# A nanobody against a Gemmatimonadota DNA-binding protein

The target was a DNA-binding protein from Gemmatimonadota, or possibly one domain of it.

Target sequence: MTKTDATHPNADAFPLVGGQALRALAHAGIRSLSELSLWTEHDLSQLHGIGPKALRLLKESLANVGRHLRLPS

The binder was a 117-residue nanobody (VHH), numbered sequentially along its chain rather than by an antibody scheme.

Starting design: QVQLQESGGGLVEAGGSLRLSCLGSGLRGSSSPMGWFRQAPGKEREFVASIVWSDGSTNYADSVKGRFTISRDNAKNTVYLQMSSLKPEDTAVYYCAGIGPSPKLVWGQGTQVTVSS

Backbone model:
Amino acid sequence: MTKTDATHPNADAFPLVGGQALRALAHAGIRSLSELSLWTEHDLSQLHGIGPKALRLLKESLANVGRHLRLPS
Amino acid sequence: QVQLQESGGGLVEAGGSLRLSCLGSGLRGSSSPMGWFRQAPGKEREFVASIVWSDGSTNYADSVKGRFTISRDNAKNTVYLQMSSLKPEDTAVYYCAGIGPSPKLVWGQGTQVTVSS
């Protein structure tokens, strides 16, 4: 449980992944944590600005709410 | 470029069934996934199901497993969501989503599903 701030209305917010990662997500049209469930780790890693640390933080945030990236086939 | 168009939404009684369709323009033989999200009033948009065009592999949210089935018809460039045993909490706008070549997330316009008791 990494996000408990009741003053922020969007409970589906990204973790603190850094400015480059946030810009990469925005450029790819990804606006919230739940939208990542369509994406594989491989596809996310193709985004310029998404490094291993950002991927780890995103995966951890998804797991905290009982979700995950799209599993590889 | 990818364009997505949903259809098949409507009003249905609890316990009923609906089939949603998503026509995917600009996709052919792609290994990219396509899928469905939904957004209930006052809630964030949530993942429902996805399928990969090339091999038909699927993922489902736990809340819909056993009740919803995603499938595809490559010849028609269409993905389907068969919804069964519908509950009032399934009421939402359902969005088709896909990942284009950049890669970039692309959305349809949404179709309303309303499940009455």
């Amino acid at each position: 449980m990494t996000k408990t701030d009741a003053t922020h209305p969007n409970a589906d917010a990204f973790p603190l992944v850094g400015g480059q990662a946030l810009r990469a997500l925005a450029h790819a049209g990804i606006r919230s944590l739940s939208e990542l469930s369509l994406w594989t780790e491989h596809d996310l890693s193709q985004l310029h600005g998404i490094g291993p640390k950002a991927l780890r933080l995103l995966k951890e945030s998804l797991a905290n709410v009982g979700r995950h990236l799209r599993l590889p086939s | 470029q990818v364009q997505l168009q949903e259809s098949g939404g409507g009003l249905v009684e609890a316990g009923g069934s609906l089939r949603l369709s998503c026509l995917g323009s600009g996709l052919r033989g792609s290994s990219s996934p396509m899928g469905w999200f939904r957004q209930a009033p006052g809630k964030e948009r949530e993942f429902v199901a996805s399928i990969v065009w090339s091999d038909g592999s699927t993922n489902y949210a736990d809340s819909v497993k056993g009740r919803f089935t995603i499938s595809r018809d490559n010849a028609k460039n269409t993905v389907y969501l068969q919804m069964s045993s519908l509950k009032p909490e399934d009421t939402a706008v359902y969005y088709c989503a896909g990942i284009g070549p950049s890669p970039k997330l692309v959305w349809g316009q949404g179709t309303q599903v309303t499940v009455s008791s």

The site spanned short helices and loops of the target, with hydrophobic Leu38, Trp39 and Leu47, acidic Glu35 and Asp43, and a loop bearing Arg67 and Arg70. All structures and outcomes here were computed, and none was measured. Each variant was built on the best design so far, called the baseline, and compared with it.

## CDR1 and the surface around target Leu38

M34V outperformed the starting design in silico. At this CDR1 position, methionine and valine both only grazed target Leu38, so the contacts did not explain the gain. The shorter, branched side chain may have suited the nanobody's own packing. Val34 entered the baseline.

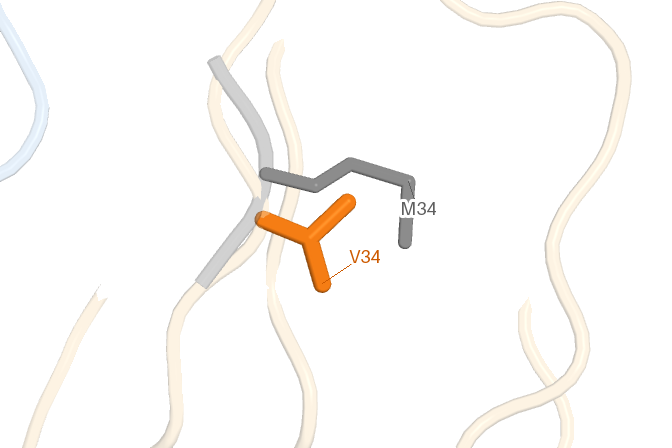
Close-up of M34V, with the old side chain gray and the new one orange; target residues, blue in the close-ups, are too distant to be drawn here. Only one of the repeated predictions is pictured each time, with dashes for its possible hydrogen bonds; only those that persist from model to model count as bonds in the text.

With R28K+S31W+A97M+L105K, the modelled interaction got much weaker, and no reliable complex emerged. In CDR1, Arg28 had lacked a steady partner and Ser31 had brushed target Arg70. In CDR3, Ala97 had skimmed target Leu38, while Leu105 had rested against target Gly29 and Glu35 and formed a backbone hydrogen bond with target Ala28. Added bulk or the new charge at 105 could have disturbed this fit, but no single swap could be blamed.

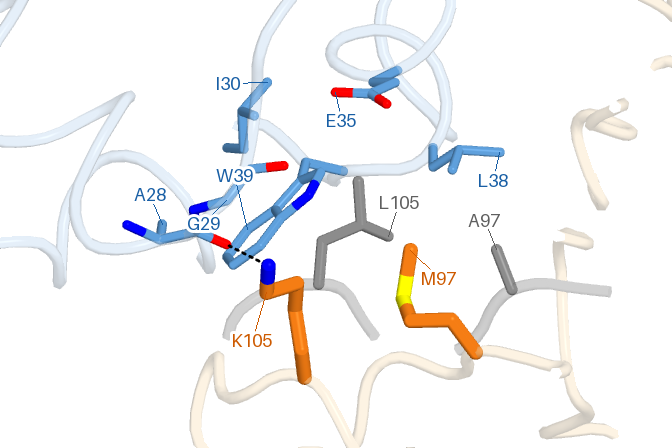
L105K and A97M beside target Ala28, Gly29, Glu35, Leu38 and Trp39.

P33N was predicted to bind worse. Like the CDR1 proline, the asparagine lay against target Leu38 and Arg70, and it added a hydrogen bond to the backbone of target Ser37. CDR3 also picked up contacts with target Asp43 and Trp39. These additions may not have repaid the loss of a rigid, nonpolar ring beside a leucine, and Pro33 stayed.

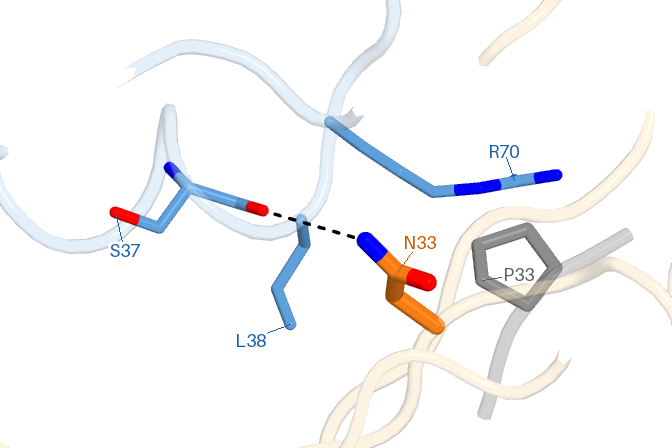
P33N with target Ser37, Leu38 and Arg70.

A97L was expected to hurt badly. Alanine at the base of CDR3 had made only glancing contact with target Leu38, and with leucine the nanobody could no longer be placed with confidence. The likely reading was that this position had little spare room, even for a side chain as hydrophobic as its neighbor on the target.

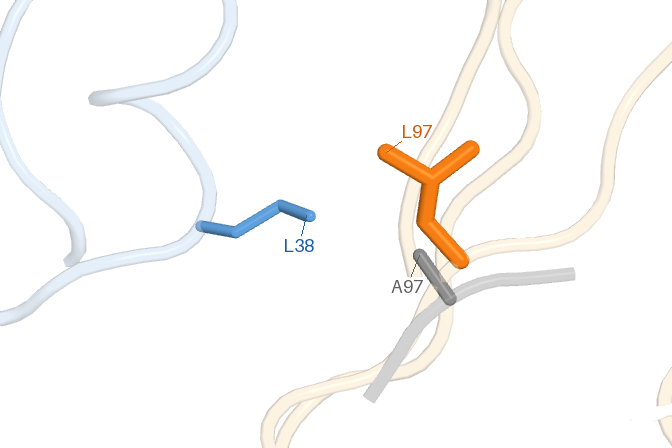
A97L next to target Leu38.

S31F+S50G underperformed by a wide margin in silico and left the binding mode uncertain. Ser31 had been at the fringe of target Arg70, and CDR2 Ser50 at the fringe of target Leu38. An aromatic ring might have crowded the first spot, or glycine might have loosened the strand at the second; the pair did not separate these possibilities.

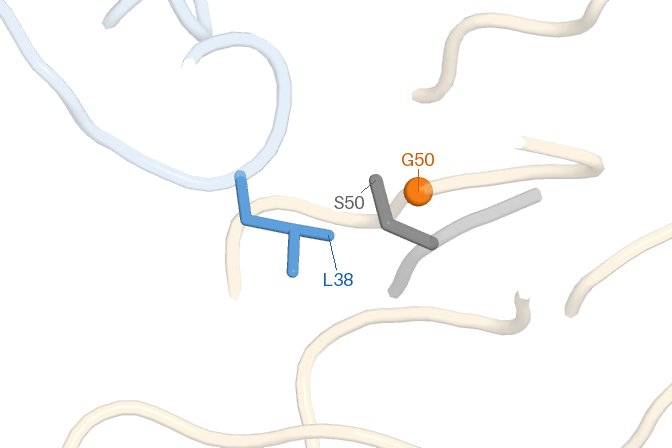
S50G near target Leu38.

## CDR3 and the neighboring CDR2 contacts

S57H+K104R strengthened the modelled interaction. In CDR2, Ser57 had scarcely reached target Ser73, whereas the larger histidine settled against it. In CDR3, arginine kept both the positive charge of Lys104 and its contact with target Ala28. Better filling near Ser73 was plausible, although neither swap was tested alone. Both were carried forward.

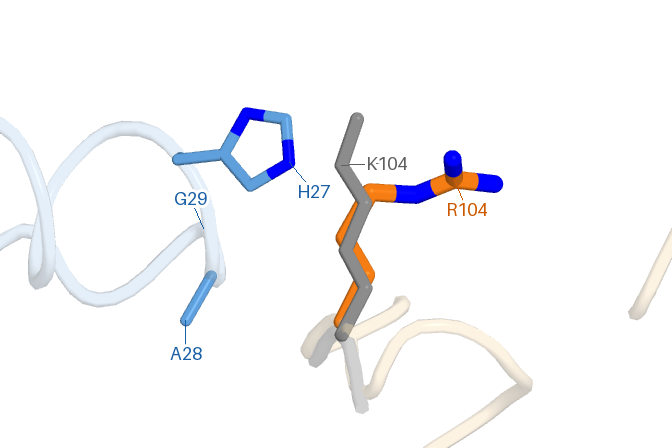
K104R alongside target His27, Ala28 and Gly29.

P103R was predicted to weaken binding. The CDR3 proline had sat against target Trp39 and Leu47. Arginine retained those partners, reached target Gln46 and formed a salt bridge with target Asp43, so the contacts alone did not account for the decline. In this background, losing proline's restraint on the loop may have cost more than an exposed ion pair returned. The baseline was unchanged.

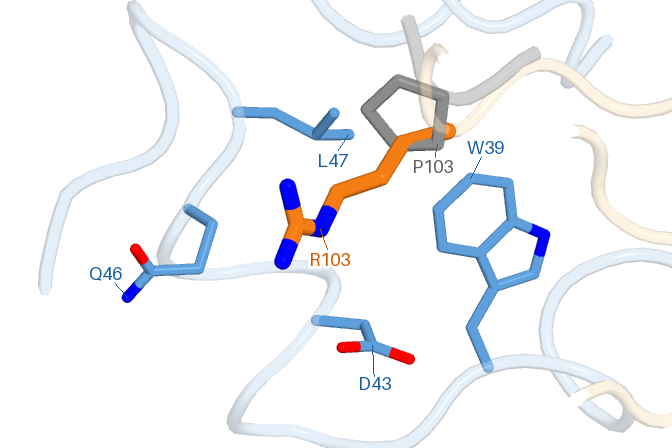
P103R among target Trp39, Asp43, Gln46 and Leu47.

For P33L+A97I+P103E+L105F, predicted binding was far worse, with no trustworthy arrangement of the two proteins. The swaps removed the prolines facing target Leu38 and Trp39, enlarged Leu105 and put an acid within possible reach of target Asp43. Isoleucine at 97 echoed the earlier leucine swap, but any of these changes could have contributed.

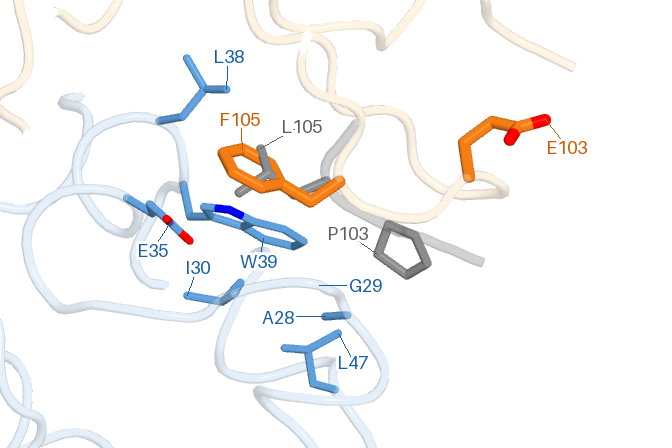
L105F and P103E laid onto the earlier design's pose, with target Ala28, Glu35, Leu38, Trp39 and Leu47.

N59H+R104P also came out far below the baseline in silico, and its placement was unresolved. CDR2 Asn59 had lightly touched target Arg70 and Leu71, and Arg104 had leaned on target Ala28. Proline restricts the backbone, so it might have distorted the adjacent hydrogen bond from Leu105 to Ala28. The histidine's share was unknown.

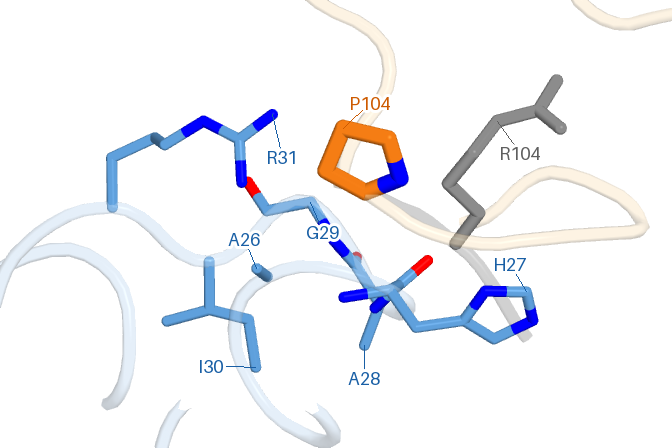
R104P laid onto the earlier design's pose, near target His27, Ala28, Gly29 and Arg31.

I99R made the modelled interaction much weaker. CDR3 Ile99 had nestled against target Leu38 and Trp39, and the arginine variant yielded no convincing complex. This hydrophobic patch probably tolerated a long, charged side chain poorly, despite target Asp43 nearby.

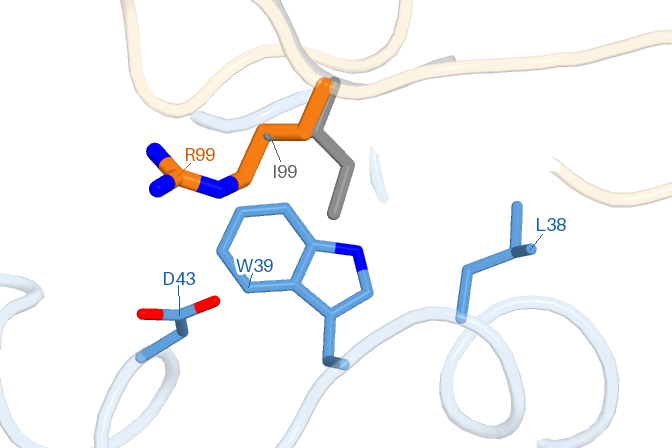
I99R with target Leu38, Trp39 and Asp43.

L105F on its own was expected to hurt. Phenylalanine preserved the backbone hydrogen bond to target Ala28 and the contacts with Gly29 and Glu35, and spread onto target Ile30, Leu38 and Trp39. Binder Pro103 also met target Asp43. The wider footprint did not translate into a better prediction, perhaps because the rigid ring fitted less comfortably. Leu105 was retained.

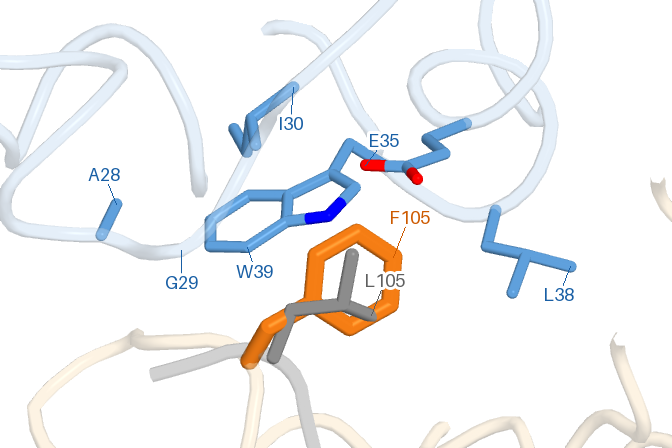
L105F against target Ala28, Gly29, Ile30, Glu35, Leu38 and Trp39.

## The target's arginine loop and the wider interface

N59D was predicted to bind better. Where asparagine had only skirted target Arg70 and Leu71, aspartate formed a salt bridge with target Arg67. The two side chains are nearly the same size, so the gain most likely came from matching the loop's positive charge. Asp59 joined the baseline.

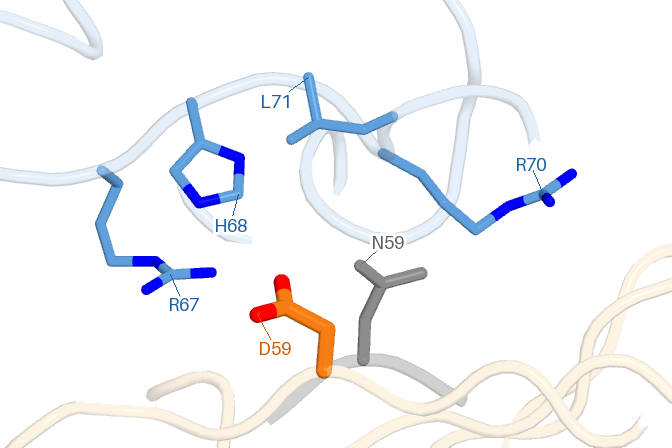
N59D facing target Arg67, His68, Arg70 and Leu71.

S31D+V52T+W53L+P103R outperformed that baseline in silico. Asp31 made a backbone hydrogen bond to target Arg70, which serine had hardly reached. In CDR2, Thr52 replaced valine's nonpolar contact with a hydrogen bond to the same arginine, while neither tryptophan nor leucine at 53 had a steady partner. Arg103 again paired with target Asp43 and lay against Trp39, Gln46 and Leu47.

Since P103R alone had underperformed earlier, the other swaps may have outweighed its cost, or the new background may have suited it. Polar recognition of Arg70 was an attractive but unisolated explanation. All four swaps were kept.

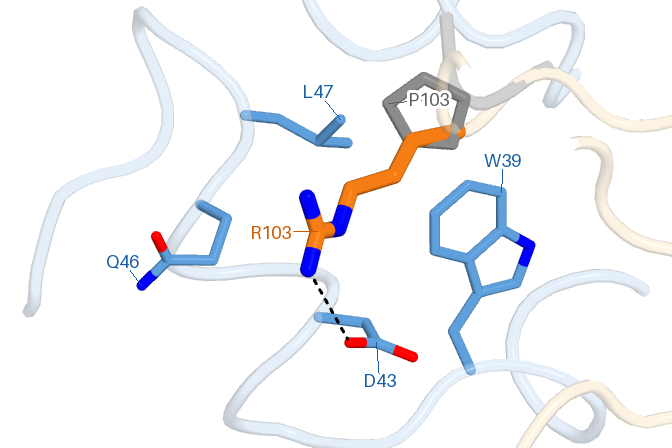
P103R with target Trp39, Asp43, Gln46 and Leu47.

S50M+T52I was expected to hurt considerably. Met50 pressed against target Leu38 and Arg70, which serine had only approached. Ile52 still touched Arg70 but lacked the hydroxyl for threonine's hydrogen bond. Crowding the arginine with nonpolar bulk while removing a polar partner plausibly caused the drop, though the two effects could not be separated.

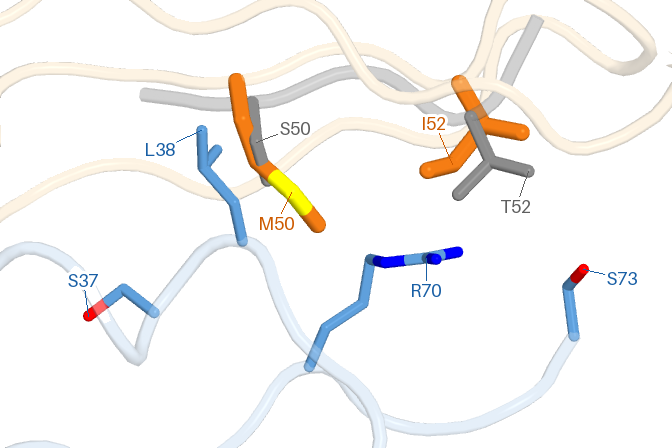
S50M and T52I near target Ser37, Leu38, Arg70 and Ser73.

D31T+D59A+R103N+L105N left predicted binding much worse and the complex poorly defined. It removed the side chains that paired with target Arg67 and Asp43, changed the residue whose backbone bonded to target Arg70, and made position 105 polar. With so much altered at once, the loss could not be apportioned.

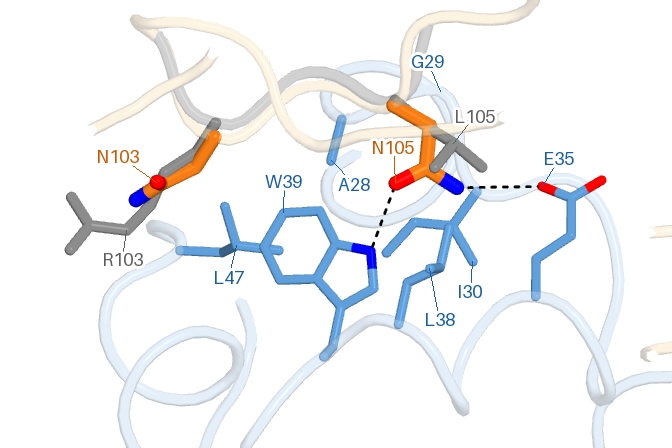
L105N and R103N beside target Ala28, Glu35, Leu38, Trp39 and Leu47.

D59L sharply weakened the modelled interaction. Leucine touched target His68 but gave up the salt bridge with Arg67. In the framework, Glu44 lost its contact with target Asp12, and Arg45 came close to the like charge of target Arg31, suggesting that the nanobody had shifted. Together with N59D, this pointed to the value of an acid at 59.

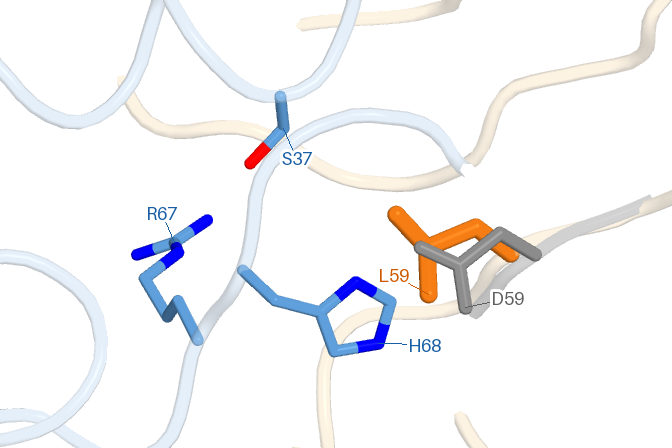
D59L with target Ser37, Arg67 and His68.

## What the predictions favored

The best design carried S31D+M34V+V52T+W53L+S57H+N59D+P103R+K104R. It was predicted to bind far better than the starting design, with a confidently modelled interface.

Final design: QVQLQESGGGLVEAGGSLRLSCLGSGLRGSDSPVGWFRQAPGKEREFVASITLSDGHTDYADSVKGRFTISRDNAKNTVYLQMSSLKPEDTAVYYCAGIGPSRRLVWGQGTQVTVSS

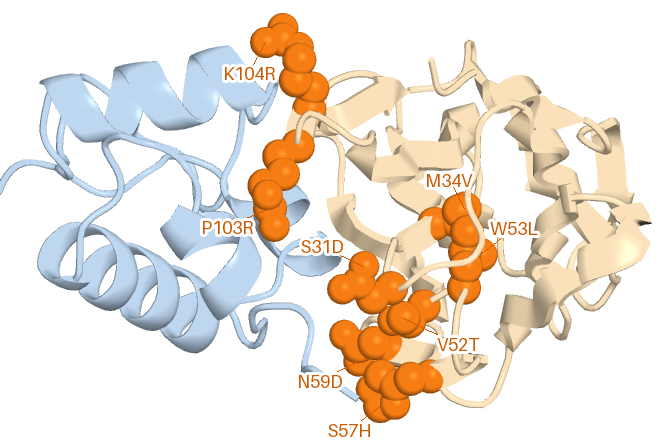
The whole final complex, with the target pale blue, the binder pale orange and side chains that differ from the start as orange spheres.

The predictions favored a snug hydrophobic center. Binder Pro33, Phe37 and Ile99 covered target Leu38, with Ile99 also meeting Trp39. Leu105 held the backbone of target Ala28 and, with framework Trp107, lay against Glu35. Position 97 did best as a small alanine, and valine was preferred to methionine at 34.

Along the target's arginine loop, the models favored acidic and polar partners. The clearest case was binder Asp59 opposite Arg67. Asp31 and Thr52 bonded to Arg70, although their support came only from a combined variant, and the untested Asp55 bonded to Ser73. Binder Arg103 paired with target Asp43 and Arg104 bonded to the backbone of His27, but neither was shown to help alone.

The predictions argued against bulk at 97, charge at 99, an aromatic ring at 105, asparagine in place of Pro33 and a hydrophobic replacement for Asp59. Extra contacts alone were an unreliable guide, as several variants gained them and were still predicted to bind worse.